Interviewer: This site on a Lachnospiraceae HAD family hydrolase mixes greasy side chains with acids and bases. How can a 63-residue minibinder cover the former while satisfying the latter?

The target: MVIDMKKDKLVIMDWGGVIESHSEESYLAHNVVKHVLEQFTTEPLPYNFNEVFEQSLMVDGVPINEIAGTKKLQPYLDKLFAACHIEVHPELYIDFMDIYTQITSDTPYDRELARYLAGLQERCYTGILSNLTVLDGPRQNRQLGWEHYDYRWLSYEIGCMKPDLEAYRLVEKDSNMSGSQILFIEDVEENLAIPREKFGWQTYAAQYKGTKGTIDAIERFLAQ

The starting binder: MTPEEALEFLKEFADEDHTEELGFKETEELKIKLDVIMDMDDPEVQSKLLIKLAKRVQEKIEK

Structure prediction before any mutation:
């Protein structure tokens, strides 16, 4: 007997705090950026580098990972280069991206969950909804395999971020899915509350390495 | 090569399916870099980076 499966459900995955841990200090964004910048100079970085880093995340009052496309990467890097007294030349921008990706390439992640999700596309629509900078895009792709997802809502591509209503509206608009057709898996309650309460999505509060719980939640959703 | 030739090459390459030549992950990384370059404010920087990226891609295809 051949059973035709019609996809009428969407599973949306967060990445940070679900596939990767937030809490590894060697992999925290400011530590990685500090390490990359140290490759471009022999002089000590500012003693207040963490403050410099946090200020650089805002360009014209907007967080860099919320801005459409990649337009804000240059102003962000220019602030860091200036604050660290690094003389800018054209090669630095791409070299920064390459070294950033290289240094973070062995970041621990939930390989079992990533592998399960990569096989899910045959049973439902799949999407990624993630707040991140363009610097983290290559690593996310290497871990998850973007080819395994029907949709990719990355804050640097869509120009908005969780928990802004626009992010969730775009998901429904692009996917033509809504309400209880959607299971959203995320580790931050603030990001879960709005789609659950205002959009009627099903939600699951996940944790890094909570692999079985996350898989069980997806399987229960798909069985409905 | 000129910056104009580099841009044209990269746009054509980014529009084509190069999964068999480079693999999906490397092709997506190229698209990210091209987007970053095209968003830059300084035409001289943009031009130098376009040439650099185009040459890098050509070398990978020829291997």

Designer: It begins with its second and third helices against the site. All structures and outcomes here are computed, with no experimental confirmation. Each candidate is compared with the reference, the best design so far.

Interviewer: Should binder substitutions K33->E and L49->Q go into affinity maturation?

Designer: No, predicted binding drops sharply. K33 pairs with target D98, and L49 rests on target P90 and I94. The candidate has no reliable placement, perhaps because acid now faces acid and a greasy contact turns polar.

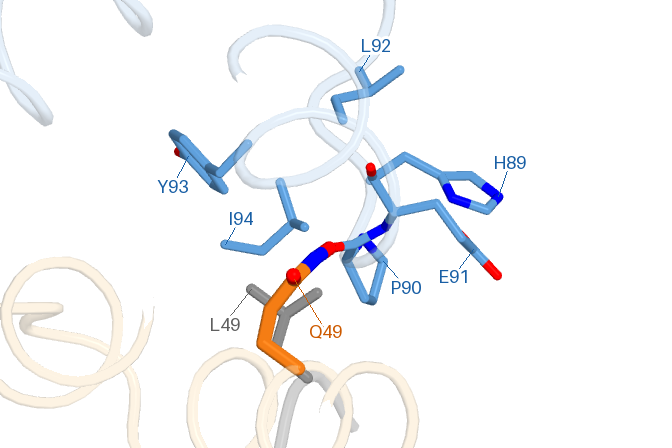
L49->Q near target P90 and I94, with the old side chain gray, the new orange and target residues blue. Throughout, dashed lines are the polar contacts of just the one model drawn; the text counts only contacts that most of the models share.

Interviewer: Would I37->Y with K48->P leave binding unaffected?

Designer: No, predicted binding falls. Tyrosine keeps the contact with target I94, but proline loses target P90 and may distort the third helix. Hydrogen bonds to target T70 and K71 also disappear.

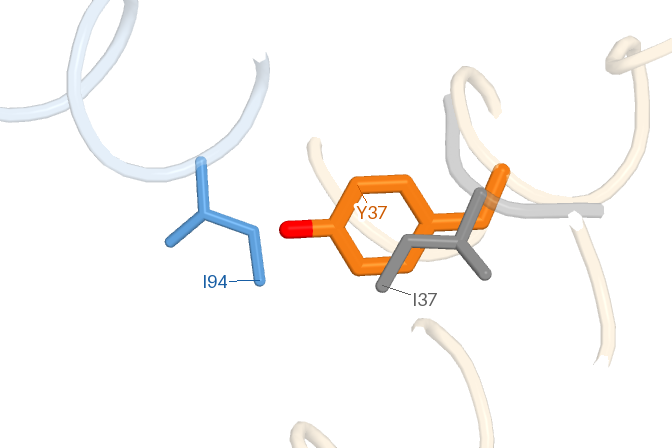
I37->Y beside target I94.

Interviewer: I need something at least as good as the reference. Does L49->I with E59->K clear that bar?

Designer: Yes, it is predicted to surpass it, and becomes the reference. Isoleucine still covers target P90 and I94, while position 59 makes no lasting contact either way. Binder D35 trades a hydrogen bond to target T70 for a salt bridge with target K71, which may help.

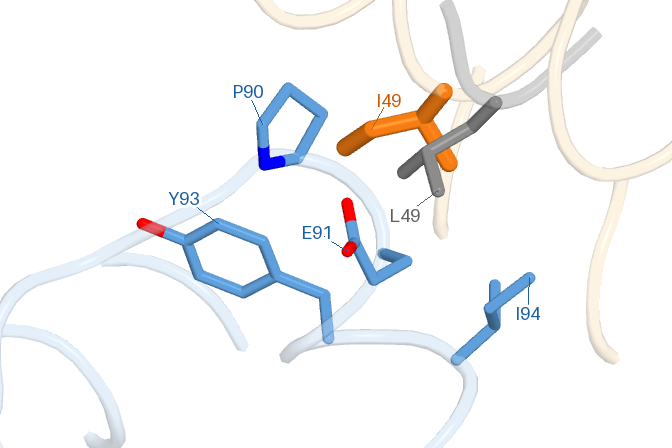
L49->I near target P90 and I94.

Interviewer: Is I32->Y with I49->V deleterious?

Designer: No, the pair is predicted to be advantageous and carries forward. Position 32 keeps target P138 and exchanges G137 and W146 for M97 and V134, a nonpolar patch that plausibly suits a ring. Valine retains target P90 and I94.

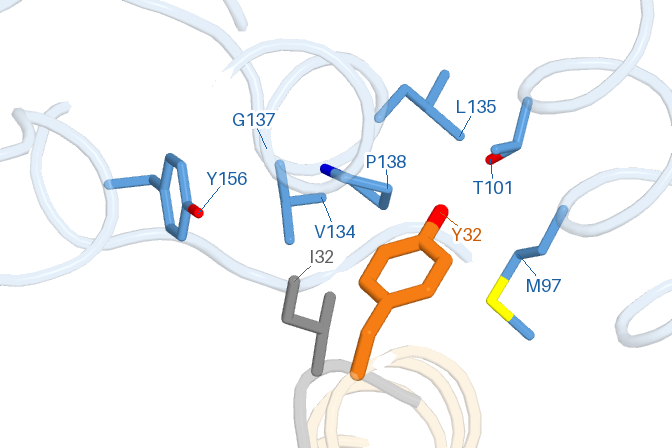
I32->Y among target M97, V134 and P138.

Interviewer: Tell me whether K33->L with D39->W affects binding.

Designer: It seems to: predicted binding weakens greatly. Leucine still touches target M97 but cannot pair with D98. Tryptophan adds target K72 to the existing K71 contact, yet puts a neutral ring where an acid sat near lysine.

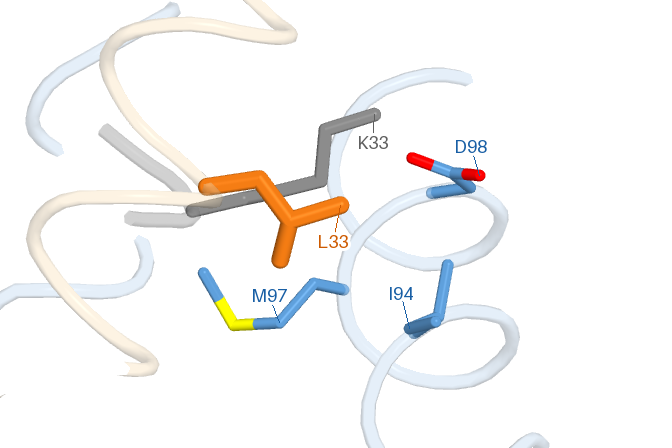
K33->L near target M97 and D98.

Interviewer: Should V49->M and L53->V go into maturation?

Designer: No, they seem to undermine predicted binding severely. Both original residues touch target I94, and the candidate has no trustworthy pose. Lengthening one and shortening the other may spoil the fit.

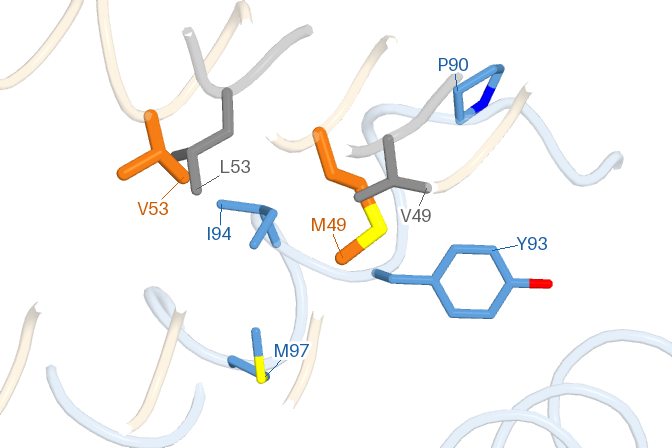
V49->M and L53->V near target P90 and I94.

Interviewer: Is it true that D35->W with R56->W would change nothing?

Designer: No, expected binding plunges, and the binder's position becomes uncertain. In the reference, D35 bridges to target K71, and R56 to target E91 and D95. Tryptophans can replace neither charge.

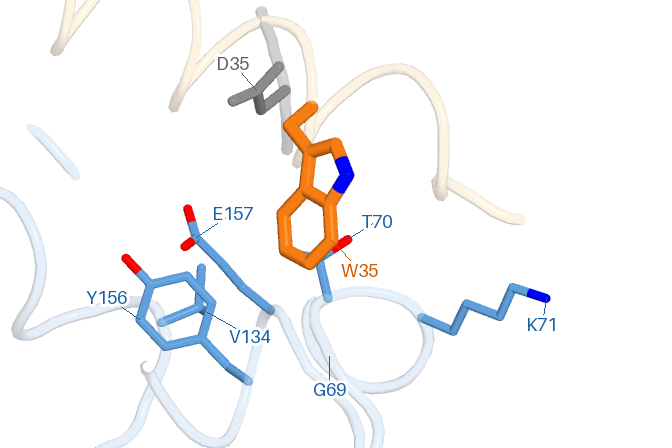
D35->W near target K71 and V134.

Interviewer: Does D39->R with M40->L measure up to the reference?

Designer: No, it is predicted to fall far short. Leucine preserves contact with target Q74 and Y93, but arginine leaves target K71 for V134 and Y156. Salt bridges to target K71 and K72 vanish, suggesting that positive charge sits poorly here.

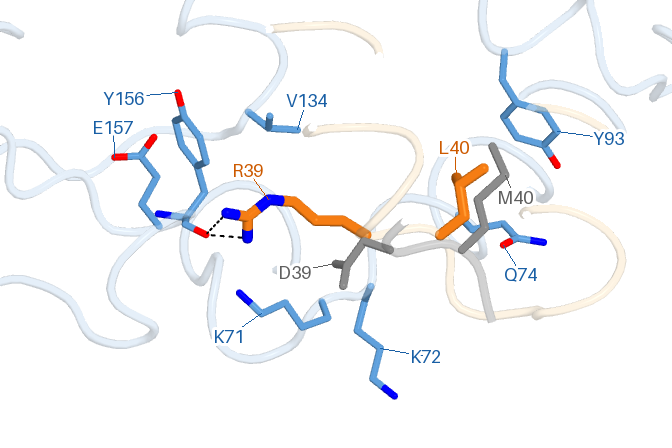
D39->R and M40->L near target K71, Q74, Y93 and Y156.

Interviewer: Is K33->Y with D39->N harmful?

Designer: Yes, strongly so in the prediction. Tyrosine offers target D98 a hydrogen bond in place of a salt bridge, and asparagine stays against target K71. Since those contacts survive, the missing charges may be what matters.

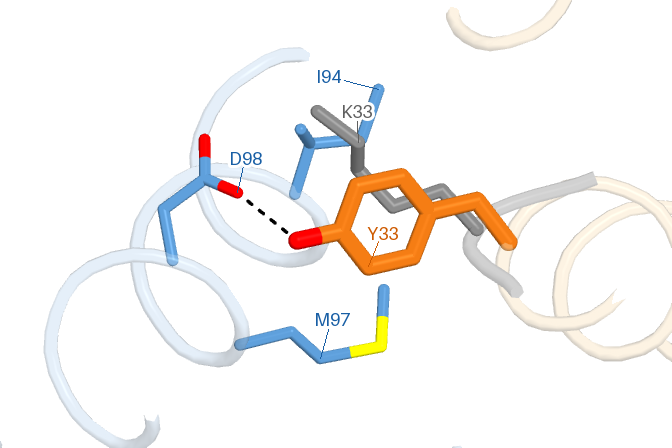
K33->Y near target M97 and D98.

Interviewer: Does V45->Y with L53->F affect binding?

Designer: Yes, modelled binding is much weaker. Position 45 extends from target Y93 to V88, H89 and P90, hydrogen bonding to the H89 backbone, while position 53 stays on target I94. These contacts don't explain the loss.

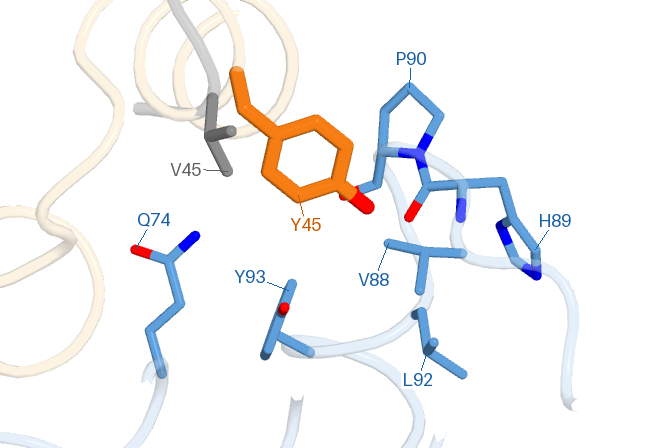
V45->Y among target V88, H89, P90 and Y93.

Interviewer: Should K33->E and D42->L be taken forward?

Designer: No, predicted binding suffers badly, with no dependable pose. D42 only grazes target Q74, so suspicion falls on reversing the charge opposite target D98.

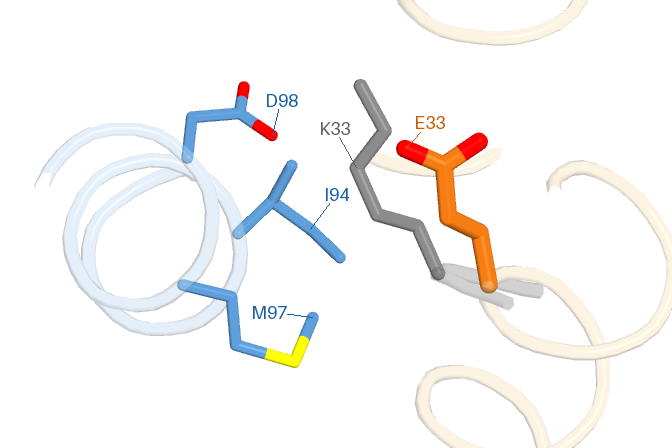
K33->E near target M97 and D98.

Interviewer: Would V45->F with K55->E leave binding as it is?

Designer: No, predicted binding rises, making this the reference. Phenylalanine spreads from target Y93 onto V88, H89 and P90, while position 55 stays off the target. Binder E28 also regains a salt bridge with target R152. The similar reach of tyrosine hints that its hydroxyl, or the accompanying L53->F, hurt earlier.

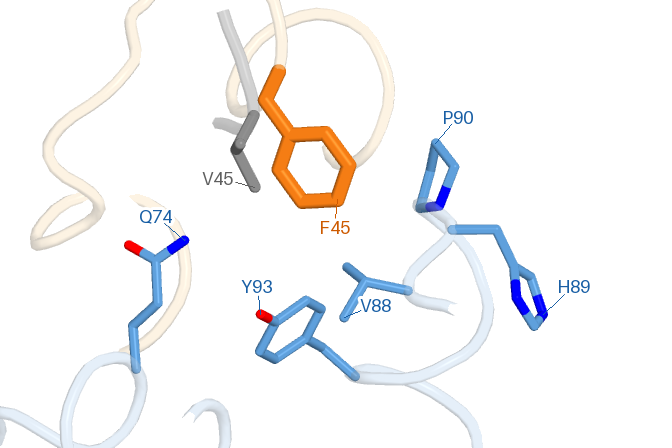
V45->F among target V88, H89, P90 and Y93.

Interviewer: Does M38->A with V49->I clear the bar?

Designer: No, it falls short in the prediction. Position 38 has no stable target contact, and isoleucine touches target P90 and I94 as valine does. Binder K25 loses target E147 and Y32 loses target L135, but the cause is unclear.

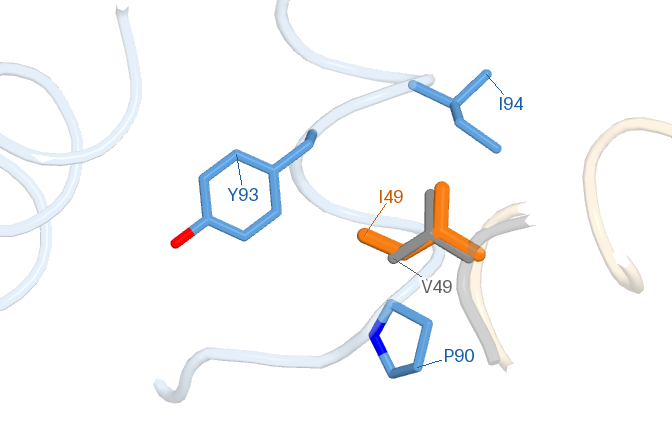
V49->I near target P90 and I94.

Interviewer: Is K33->S with V36->L deleterious?

Designer: Yes, the predicted loss is large. Serine reaches neither target M97 nor D98. Leucine keeps target L73 and V134 but also loses M97, so both a charge pair and some packing go.

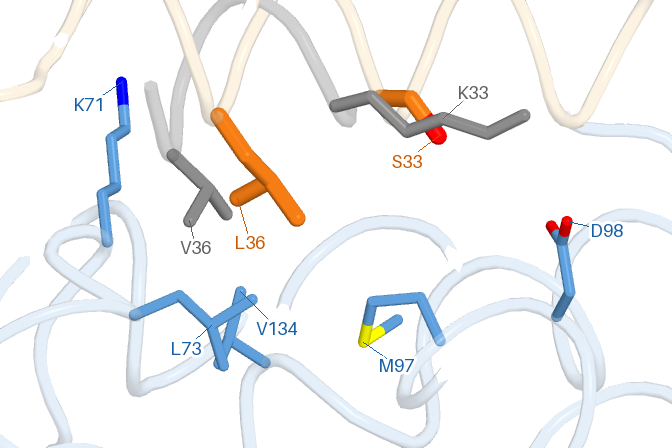
K33->S and V36->L near target L73, M97, D98 and V134.

Interviewer: Tell me whether F45->M with R56->Q affects binding.

Designer: It doesn't appear to: predicted binding is about the same, and the reference stays. Methionine keeps target P90 and Y93 but drops V88 and H89. Glutamine keeps target I94 but loses the bridges to E91 and D95. Apparently those contacts are dispensable in this combination.

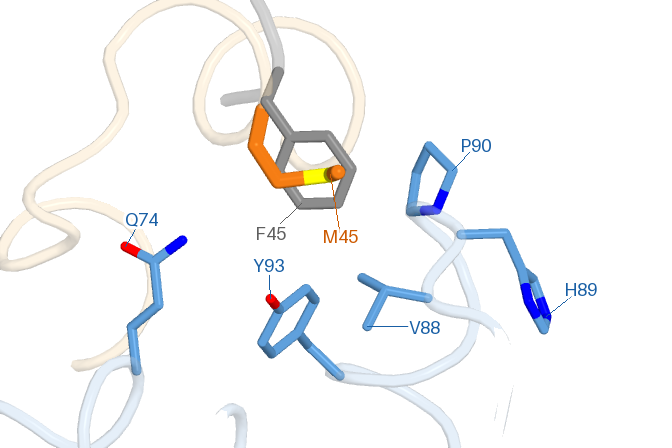
F45->M near target P90 and Y93.

Interviewer: Which design comes out best?

Designer: The one carrying I32->Y, V45->F, L49->V, K55->E and E59->K. Its modelled interface is confident, and predicted binding is far better than at the start.

Its sequence: MTPEEALEFLKEFADEDHTEELGFKETEELKYKLDVIMDMDDPEFQSKVLIKLAERVQKKIEK

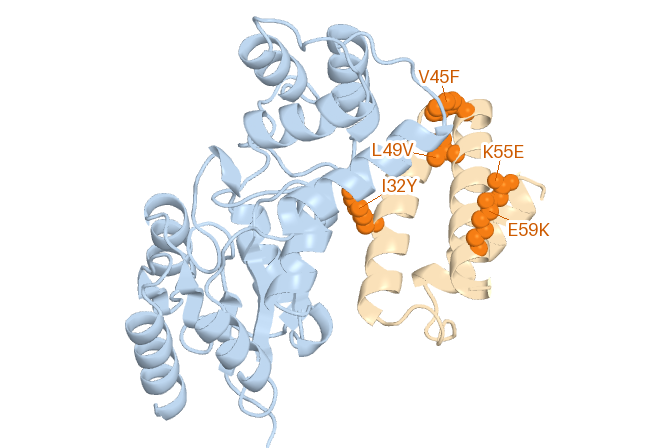
The final complex, target pale blue and binder pale orange, with changed side chains as orange spheres.

Interviewer: What does this target want from a binder?

Designer: The predictions favor a nonpolar center bordered by matching charges, though paired substitutions leave individual contributions uncertain. Binder Y32 and V36 cover target M97 and V134, M40 and phenylalanine or methionine at 45 meet target Y93, and V49 and L53 lie on target I94.

Around them, the predictions favor K33 opposite target D98 and acids at 35 and 39 near target K71. Every candidate replacing one of these fares far worse. Binder K25, E28 and E29 pair with target E147, R152 and R142, respectively, while R56 seems more negotiable. Avoid removing or reversing the charges at 33, 35 and 39, and be wary of proline in the third helix or resizing L53.